# A nanobody against an Aha1-like domain

The starting design was a nanobody that sat with its CDR2 loop against a hydrophobic patch on its target, an Activator of Hsp90 ATPase homologue 1/2-like C-terminal domain-containing protein. All the structures and changes in binding here came from prediction, not from experiment. Numbering runs sequentially along each chain, with no antibody scheme.

The target: MKDVIIKERILNHPIDKVWNAITNAKEISTWFIEADFKAEKGYQYTFNASGGECSPIKGEVKRANPYTLVYSWIVTENPLETTVKWVLEEVEEGTKLYLEHSGISGYKGETAVEMFNSFNGGWDNCISGLTDYLKQMIHAG

The starting nanobody: QVQLQESGGGLVQAGGSLRLSCAVSGIIFSIQAGYWYRQAPGKQRELVAIIDILGLFKYADSAKGRFTISRDNTKNTVYLQMDNLKPEDTAVYYCNARIALVDYWGQGTQVTVSS

Here is the predicted structure of the unmutated complex.
């Protein structure tokens, strides 16, 4: 039973632009999911907080030092604490992005397989959305 | 301009199946969430199903076990597979897509289920 999703991508954008896109609540809300989020250790965040018809995602920021972001990840209608980790590294072409979502095998039975497959495809969609956002990003002074 | 084009509606016998499609064009951001609503004659519009950017979903009680929402981001399309259709599923079905926090609506597609 698979437990960990890993995605890696080279983004042709400066590391601070990528970091702001994944840590700033207004930016996250534009390209990903409406977010109550601060990149501060201990912050209790919510994705889909203001009226989502899908289950809100809740968790706690465990680490938020440039350029590592770790938070717990709980889908409230099917609760299980999993972990999402983002690591950014400056490279010649821009930014190397590493995304890890672990703990998924903790779901029981067929649910674990279904959740793994759904998140695996979902994180691909997420990274594509981030890429599209960065191309169209409006400067924030 | 953002446009939503629904297709796949029509007339079907009870017990049959239809697959609705909602193709989204004119967007520069990804679809955050896709929705299907329906409105039967003389009734209020009701939510049928939701799918978000991560592929998480939710169904109305009336749709559970018979309908499946899905999405294909390479085509910017949201689908509703409707199986074991009943006459009470007769309605105009509307697609809604949330993109960069803005909701866009299609014009609807008629689904008619004959007994």
């Amino acid at each position: 039973m698979k437990d960990v999703i890993i995605k890696e991508r080279i983004l042709n954008h400066p590391i601070d632009k990528v970091w702001n896109a994944i840590t700033n609540a207004k930016e996250i809300s534009t390209w990903f999911i409406e977010a109550d989020f601060k990149a501060e250790k201990g912050y209790q965040y919510t994705f889909n907080a203001s009226g989502g018809e899908c289950s809100p995602i809740k968790g706690e920021v465990k680490r938020a030092n440039p350029y590592t972001l770790v938070y717990s990840w709980i889908v409230t209608e099917n609760p299980l604490e999993t972990t999402v980790k983002w690591v950014l590294e400056e490279v010649e072409e821009g930014t190397k992005l590493y995304l890890e979502h672990s703990g998924i095998s903790g779901y029981k039975g067929e649910t674990a397989v279904e959740m793994f497959n759904s998140f695996n495809g979902g994180w691909d969609n997420c990274i594509s959305g981030l890429t599209d956002y960065l191309k169209q990003m409006i400067h924030a002074g | 301009q953002v446009q939503l084009q629904e297709s796949g509606g029509g007339l079907v016998q009870a017990g049959g199946s239809l697959r609705l499609s909602c193709a989204v064009s004119g967007i520069i951001f990804s679809i955050q969430a896709g929705y299907w609503y329906r409105q039967a004659p003389g009734k209020q519009r009701e939510l049928v199903a939701i799918i978000d950017i991560l592929g998480l979903f939710k169904y109305a009680d009336s749709a559970k076990g018979r309908f499946t929402i899905s999405r294909d981001n390479t085509k910017n399309t949201v689908y509703l597979q409707m199986d074991n259709l009943k006459p009470e599923d007769t309605a105009v079905y509307y697609c809604n897509a949330r993109i960069a926090l803005v909701d866009y609506w299609g014009q609807g597609t008629q689904v008619t289920v004959s007994s």

At the tip of CDR2, the binder's Leu54 nestled among the target's Phe32, Ile33, Trp73, Gly122 and Trp123. Beside it, Ile53 hydrogen-bonded through its backbone to target Asn125, and Leu56 lay against target Ile57 and Phe119. The binder's Lys58 formed a salt bridge with target Glu77, while CDR1 and CDR3 touched the surrounding helices. Each variant was built on the running best and compared with it.

## The CDR2 tip and its neighbours

Honestly, the L54Y mutant looked like a large step backward in predicted binding. Leucine had occupied the target's pocket by Phe32, Trp73 and Trp123, but with tyrosine no reliable pose emerged. A rigid ring with a polar hydroxyl may be hard to accommodate there.

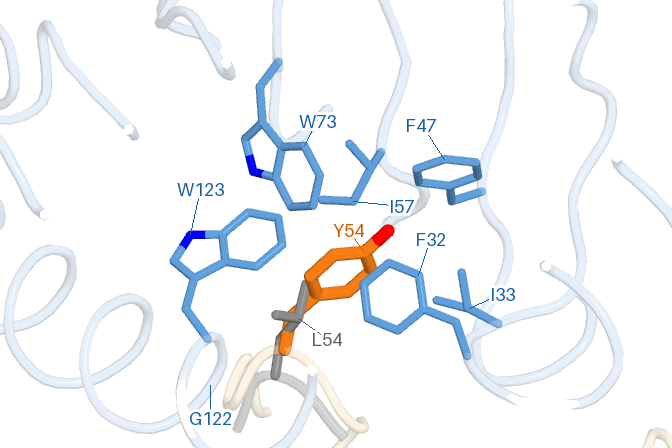
L54Y near target Phe32, Trp73 and Trp123, with the old side chain in gray, the new one in orange and target residues in blue. Only one of the repeated predictions is pictured each time, with dashes for its possible hydrogen bonds; the text follows the consensus of the predictions, so the two can differ.

F57L against the running best came out as a predicted tie. The binder's Phe57 had only grazed target Cys54, and leucine found no lasting partner. Framework Asn73 also stopped packing against target Asn125, at no evident cost. The swap was not kept.

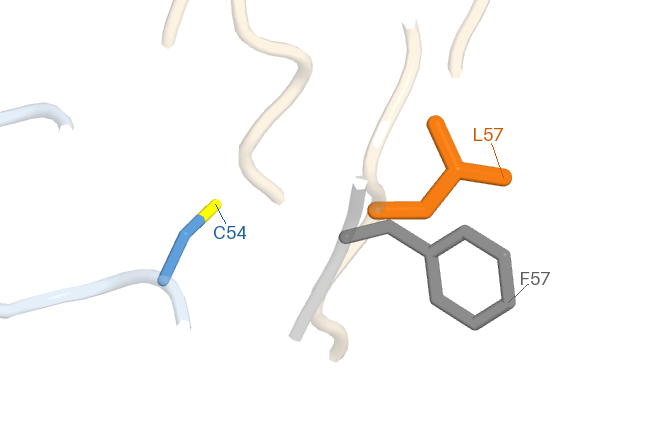
F57L beside target Cys54.

The computed verdict on Q32E+A100V was sharply reduced binding. The binder's Gln32 had hydrogen-bonded to the backbone of target Ser29, and Ala100 had brushed target Thr30, but the variant could not be placed with confidence. Glutamate lacks glutamine's hydrogen-bond donor and valine adds bulk, so either could have been responsible.

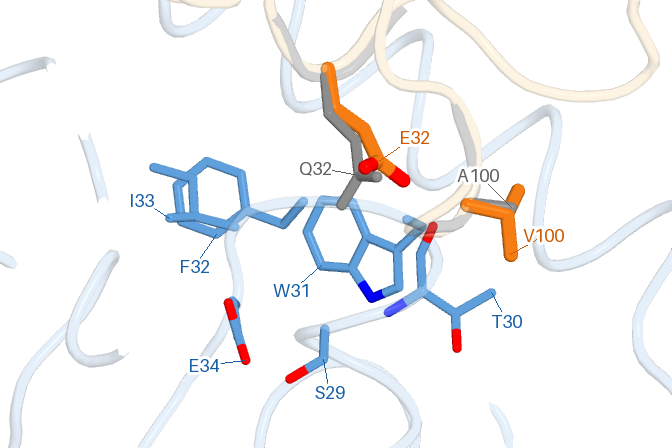
Q32E+A100V laid onto the earlier design's pose, near target Ser29, Thr30 and Glu34.

The D52A+L54Y variant's engagement with the target was predicted to fade greatly. This time the binder's Tyr54 did settle among the target's aromatics, reaching Ile57 and Phe119. But Ala52 gave up the contact with target Cys54, and the binder's Ile53 and Asn73 lost their hydrogen bonds to target Asn125. Perhaps the ring fitted only by displacing the loop.

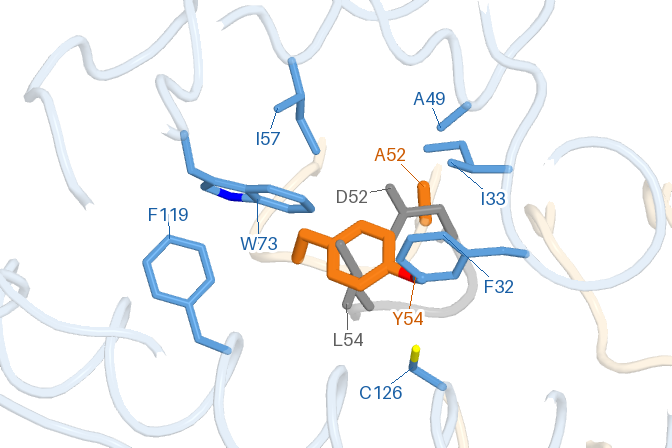
D52A+L54Y near target Phe32, Ala49, Trp73 and Phe119.

Next came I53F+G55A, and modelled binding was diminished. The binder's Phe53 kept isoleucine's neighbours and added target Cys126, but lost the backbone hydrogen bond to target Asn125. Ala55, like the glycine before it, hardly reached target Ser118. The missing bond is a plausible cause, though neither swap was tried alone.

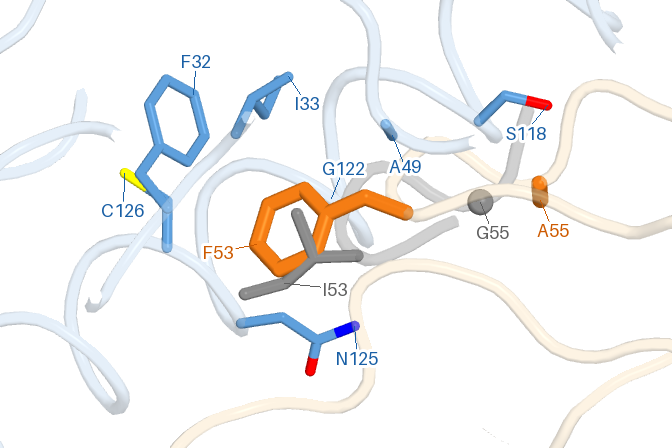
I53F+G55A near target Phe32, Ser118, Asn125 and Cys126.

Variant I53N+L54T behaved in the prediction as a severely compromised binder. Both original side chains had packed against target Phe32 and Ile33, and their polar replacements yielded no dependable pose. That probably reflects the cost of stripping water from polar groups to press them against an oily surface. The starting design remained the running best.

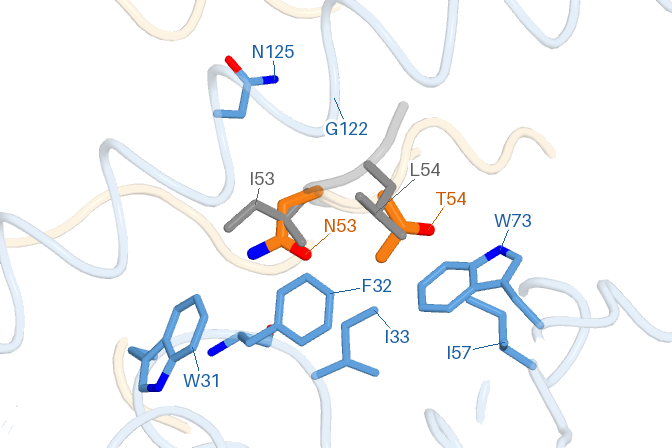
I53N+L54T laid onto the earlier design's pose, near target Phe32, Ile33, Trp73 and Asn125.

## The helical face and the rim

Honestly, the S30K+G55F mutant looked like an improvement in predicted binding. Both binder positions had merely skimmed the target. Now Lys30 lay along target Ser128 and Gly129, hydrogen-bonding to the serine and forming a salt bridge with Asp132. Phe55 covered target Ser118, Gly121, Gly122 and Asn125, and its backbone hydrogen-bonded to Ser118. Glycines leave a flat stretch on a helix that a larger side chain can lie across. The credit could not be divided, and both swaps entered the running best.

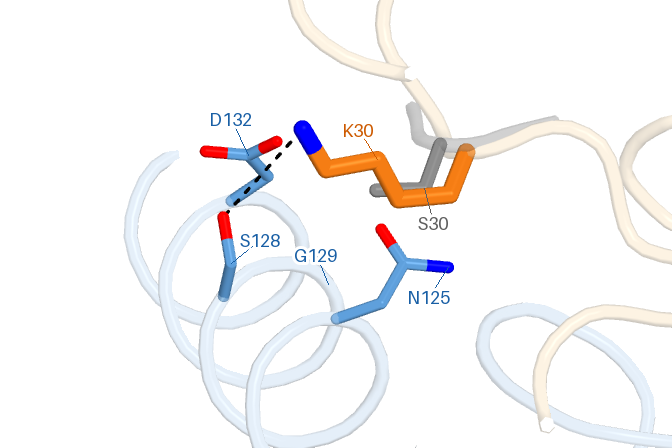
S30K beside target Ser128, Gly129 and Asp132.

K30G+L54F against the running best gave the predicted advantage to the running best. Glycine removed everything the binder's Lys30 had offered, including the salt bridge to target Asp132. Phe54 added target Ile33 and Phe119 to leucine's contacts, yet neighbouring Phe55 lost its hydrogen bond to target Ser118. The missing lysine, a loop shifted by the ring, or both could explain this.

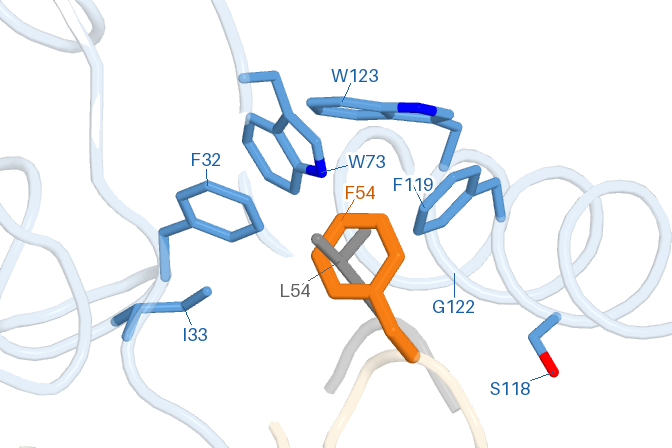
L54F near target Phe32, Trp73, Phe119 and Trp123.

The verdict on I53L+L101I was greatly reduced binding, as modelled. The binder's Leu53 kept the backbone hydrogen bond but traded target Ile33 for packing on Asn125 and Cys126, while Phe55 came off target Asn125. In CDR3, Ile101 retained target Ser29 but lost Glu34. These swaps only moved a branch point, so shape may matter closely, though such modest contact changes hardly explain so large a drop.

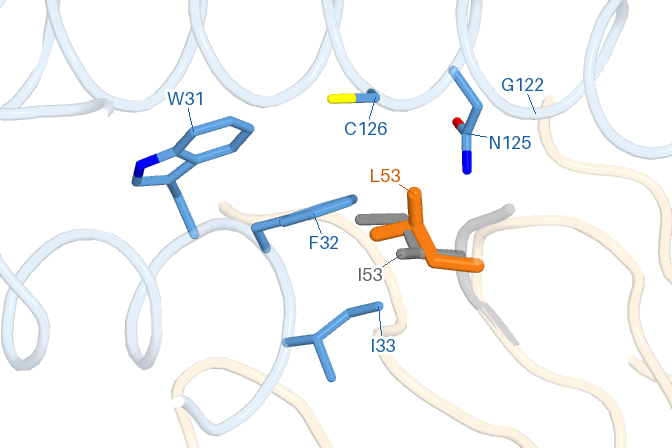
I53L near target Phe32, Ile33, Asn125 and Cys126.

The F29S variant's engagement with the target likely faded, according to the prediction. The binder's Phe29 had rested against target Thr30, Tyr133 and Gln136, whereas serine held on to none of them. This part of the rim apparently rewards a large nonpolar surface.

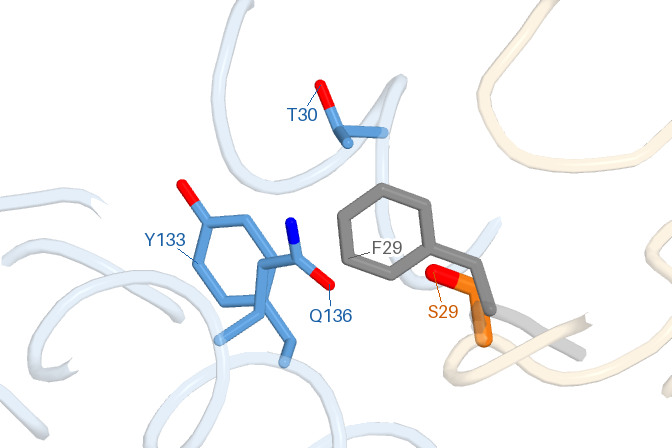
F29S beside target Thr30, Tyr133 and Gln136.

With R98Q, predicted binding to the target was diminished. In the running best, the binder's Arg98 formed a salt bridge with target Glu34, and neutral glutamine only grazed target Ser50. Since this swap came alone, it suggests that the charge pairing was useful.

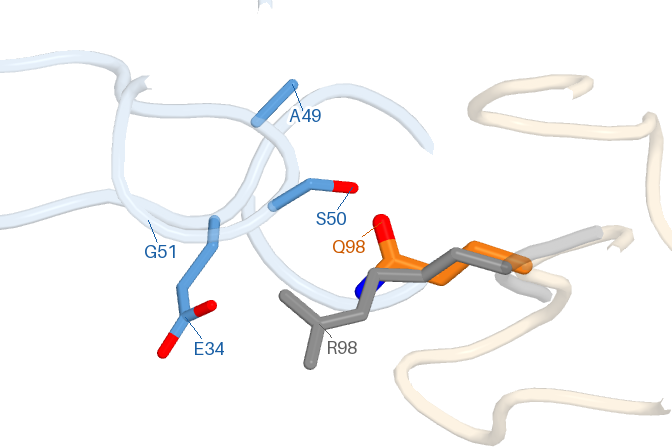
R98Q near target Glu34 and Ser50.

Variant F55G+L101G was modelled as a compromised binder. The binder's Gly55 gave up the coverage of the target helix and the hydrogen bond to its Ser118. Gly101 lost target Glu34 and scarcely met Ser29. Both removed packing surface and probably loosened their loops. The S30K+G55F design stayed the running best.

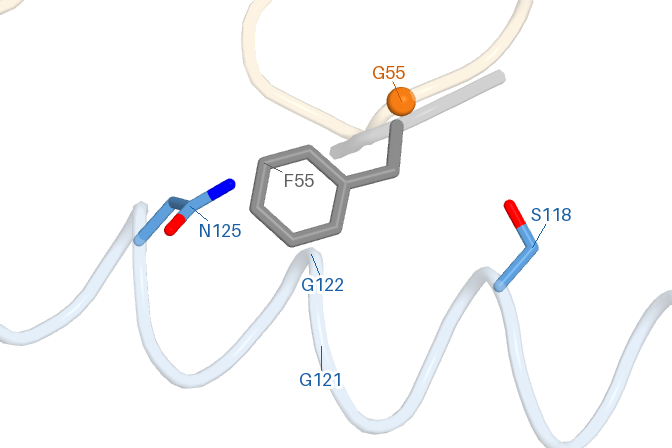
F55G near target Ser118, Gly121, Gly122 and Asn125.

## The aromatic pocket and its edges

Honestly, the L54I+L56F mutant looked like a long step backward in computed binding. The binder's Ile54 picked up target Ile33 but no longer reached Trp123. Leu56 had touched target Val75, Met115 and Phe119, and phenylalanine kept only Val75. An early branch at one position and a stiff ring at the other may each have spoiled the fit.

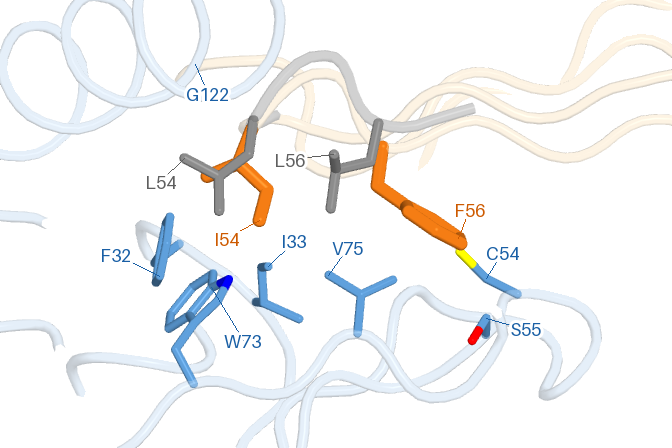
L54I+L56F near target Phe32, Ile33, Trp73 and Val75.

L54M against the running best gave the predicted advantage to the variant. Methionine kept leucine's contacts with target Phe32, Trp73, Gly122 and Trp123 and extended to Phe119, although the binder's Phe29 slipped off target Gln136. A flexible, unbranched chain can probably follow this pocket better than a ring or a branched one, and sulfur sits well against aromatics. The swap was carried forward.

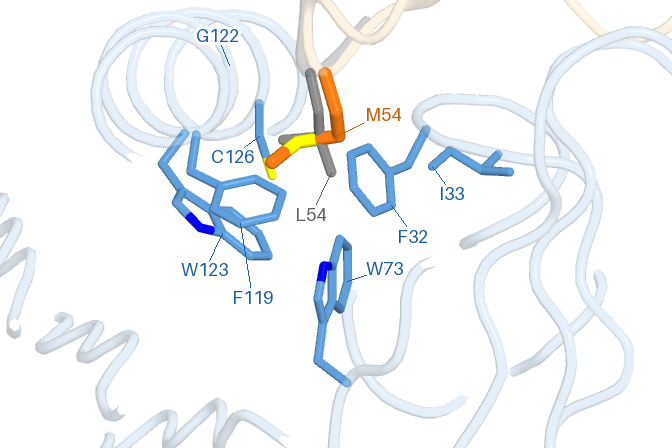
L54M among target Phe32, Trp73, Phe119 and Trp123.

The predicted verdict on D52T+F55M was greatly improved binding. The binder's Asp52 had been packing against target Ala49, and threonine reached Cys54 as well. Met55 kept the backbone hydrogen bond to target Ser118 and the packing on Ser118 and Gly121, but released Asn125. Binder Leu56 shifted from target Phe119 toward Ser55. Removing a charge from a close-packed spot may have helped, as may methionine's pliability, but the contacts alone do not account for the size of the gain. Both swaps joined the running best.

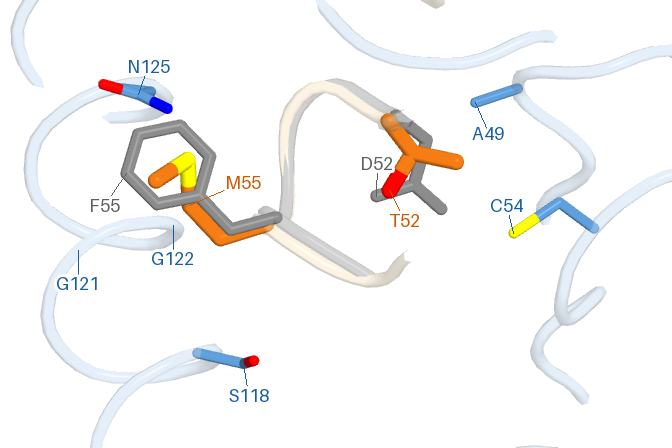
D52T+F55M near target Ala49, Cys54, Ser118 and Gly121.

The F57V+K58R variant's predicted engagement with the target remained about steady. Valine at binder position 57 was as peripheral as phenylalanine. Arg58 reproduced lysine's salt bridge to target Glu77, its hydrogen bond to the backbone of target Glu53 and its packing on target Cys54. Either positive side chain seemed to serve, and neither swap was kept.

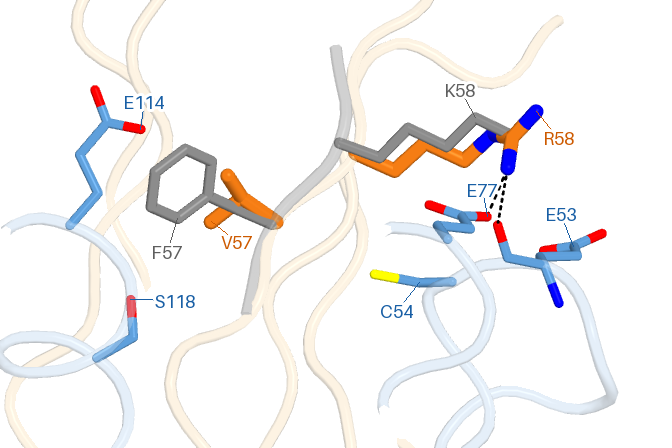
F57V+K58R near target Glu53, Cys54 and Glu77.

## The interface as a whole

The overall best carried S30K+D52T+G55M+L54M relative to the start. It was predicted to bind far better, with a confidently modelled interface.

Its sequence: QVQLQESGGGLVQAGGSLRLSCAVSGIIFKIQAGYWYRQAPGKQRELVAIITIMMLFKYADSAKGRFTISRDNTKNTVYLQMDNLKPEDTAVYYCNARIALVDYWGQGTQVTVSS

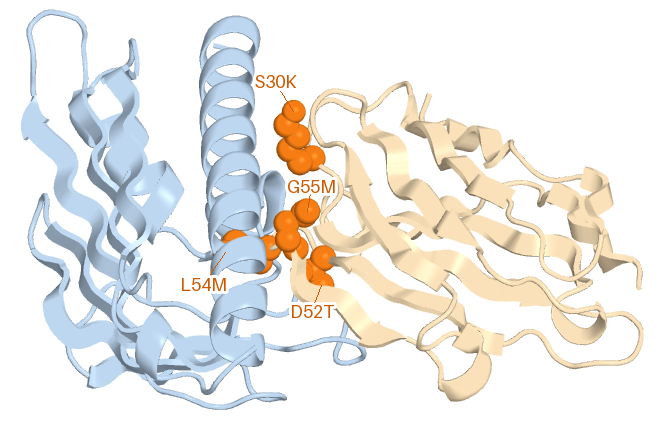
The final complex, with the target in pale blue, the binder in pale orange and the side chains that differ from the start as orange spheres.

The predictions favored an interface carried by CDR2, with a flexible, hydrophobic methionine at binder position 54 in the target's aromatic pocket. Flanking it, they favored Ile53 with its backbone bond to target Asn125, and Leu56 against target Val75 and Met115. Methionine at binder position 55, lying along target Ser118 and Gly121, did best together with neutral Thr52. Binder position 57 tolerated smaller hydrophobic residues.

Around that core, they favored positive side chains facing the target's acids: Lys30 toward Asp132, Arg98 toward Glu34, and lysine or arginine at 58 toward Glu77. The binder's aromatic Phe29 was worth keeping against target Tyr133.

They disfavored tyrosine at binder position 54, serine at 29 and glutamine at 98. With less certainty, because the swaps came in pairs, they also argued against polar residues at the CDR2 tip, rings at 53, 54 or 56, rebranching at 53, 54 or 101, glutamate at 32 alongside valine at 100, and cutting contacting side chains back to glycine.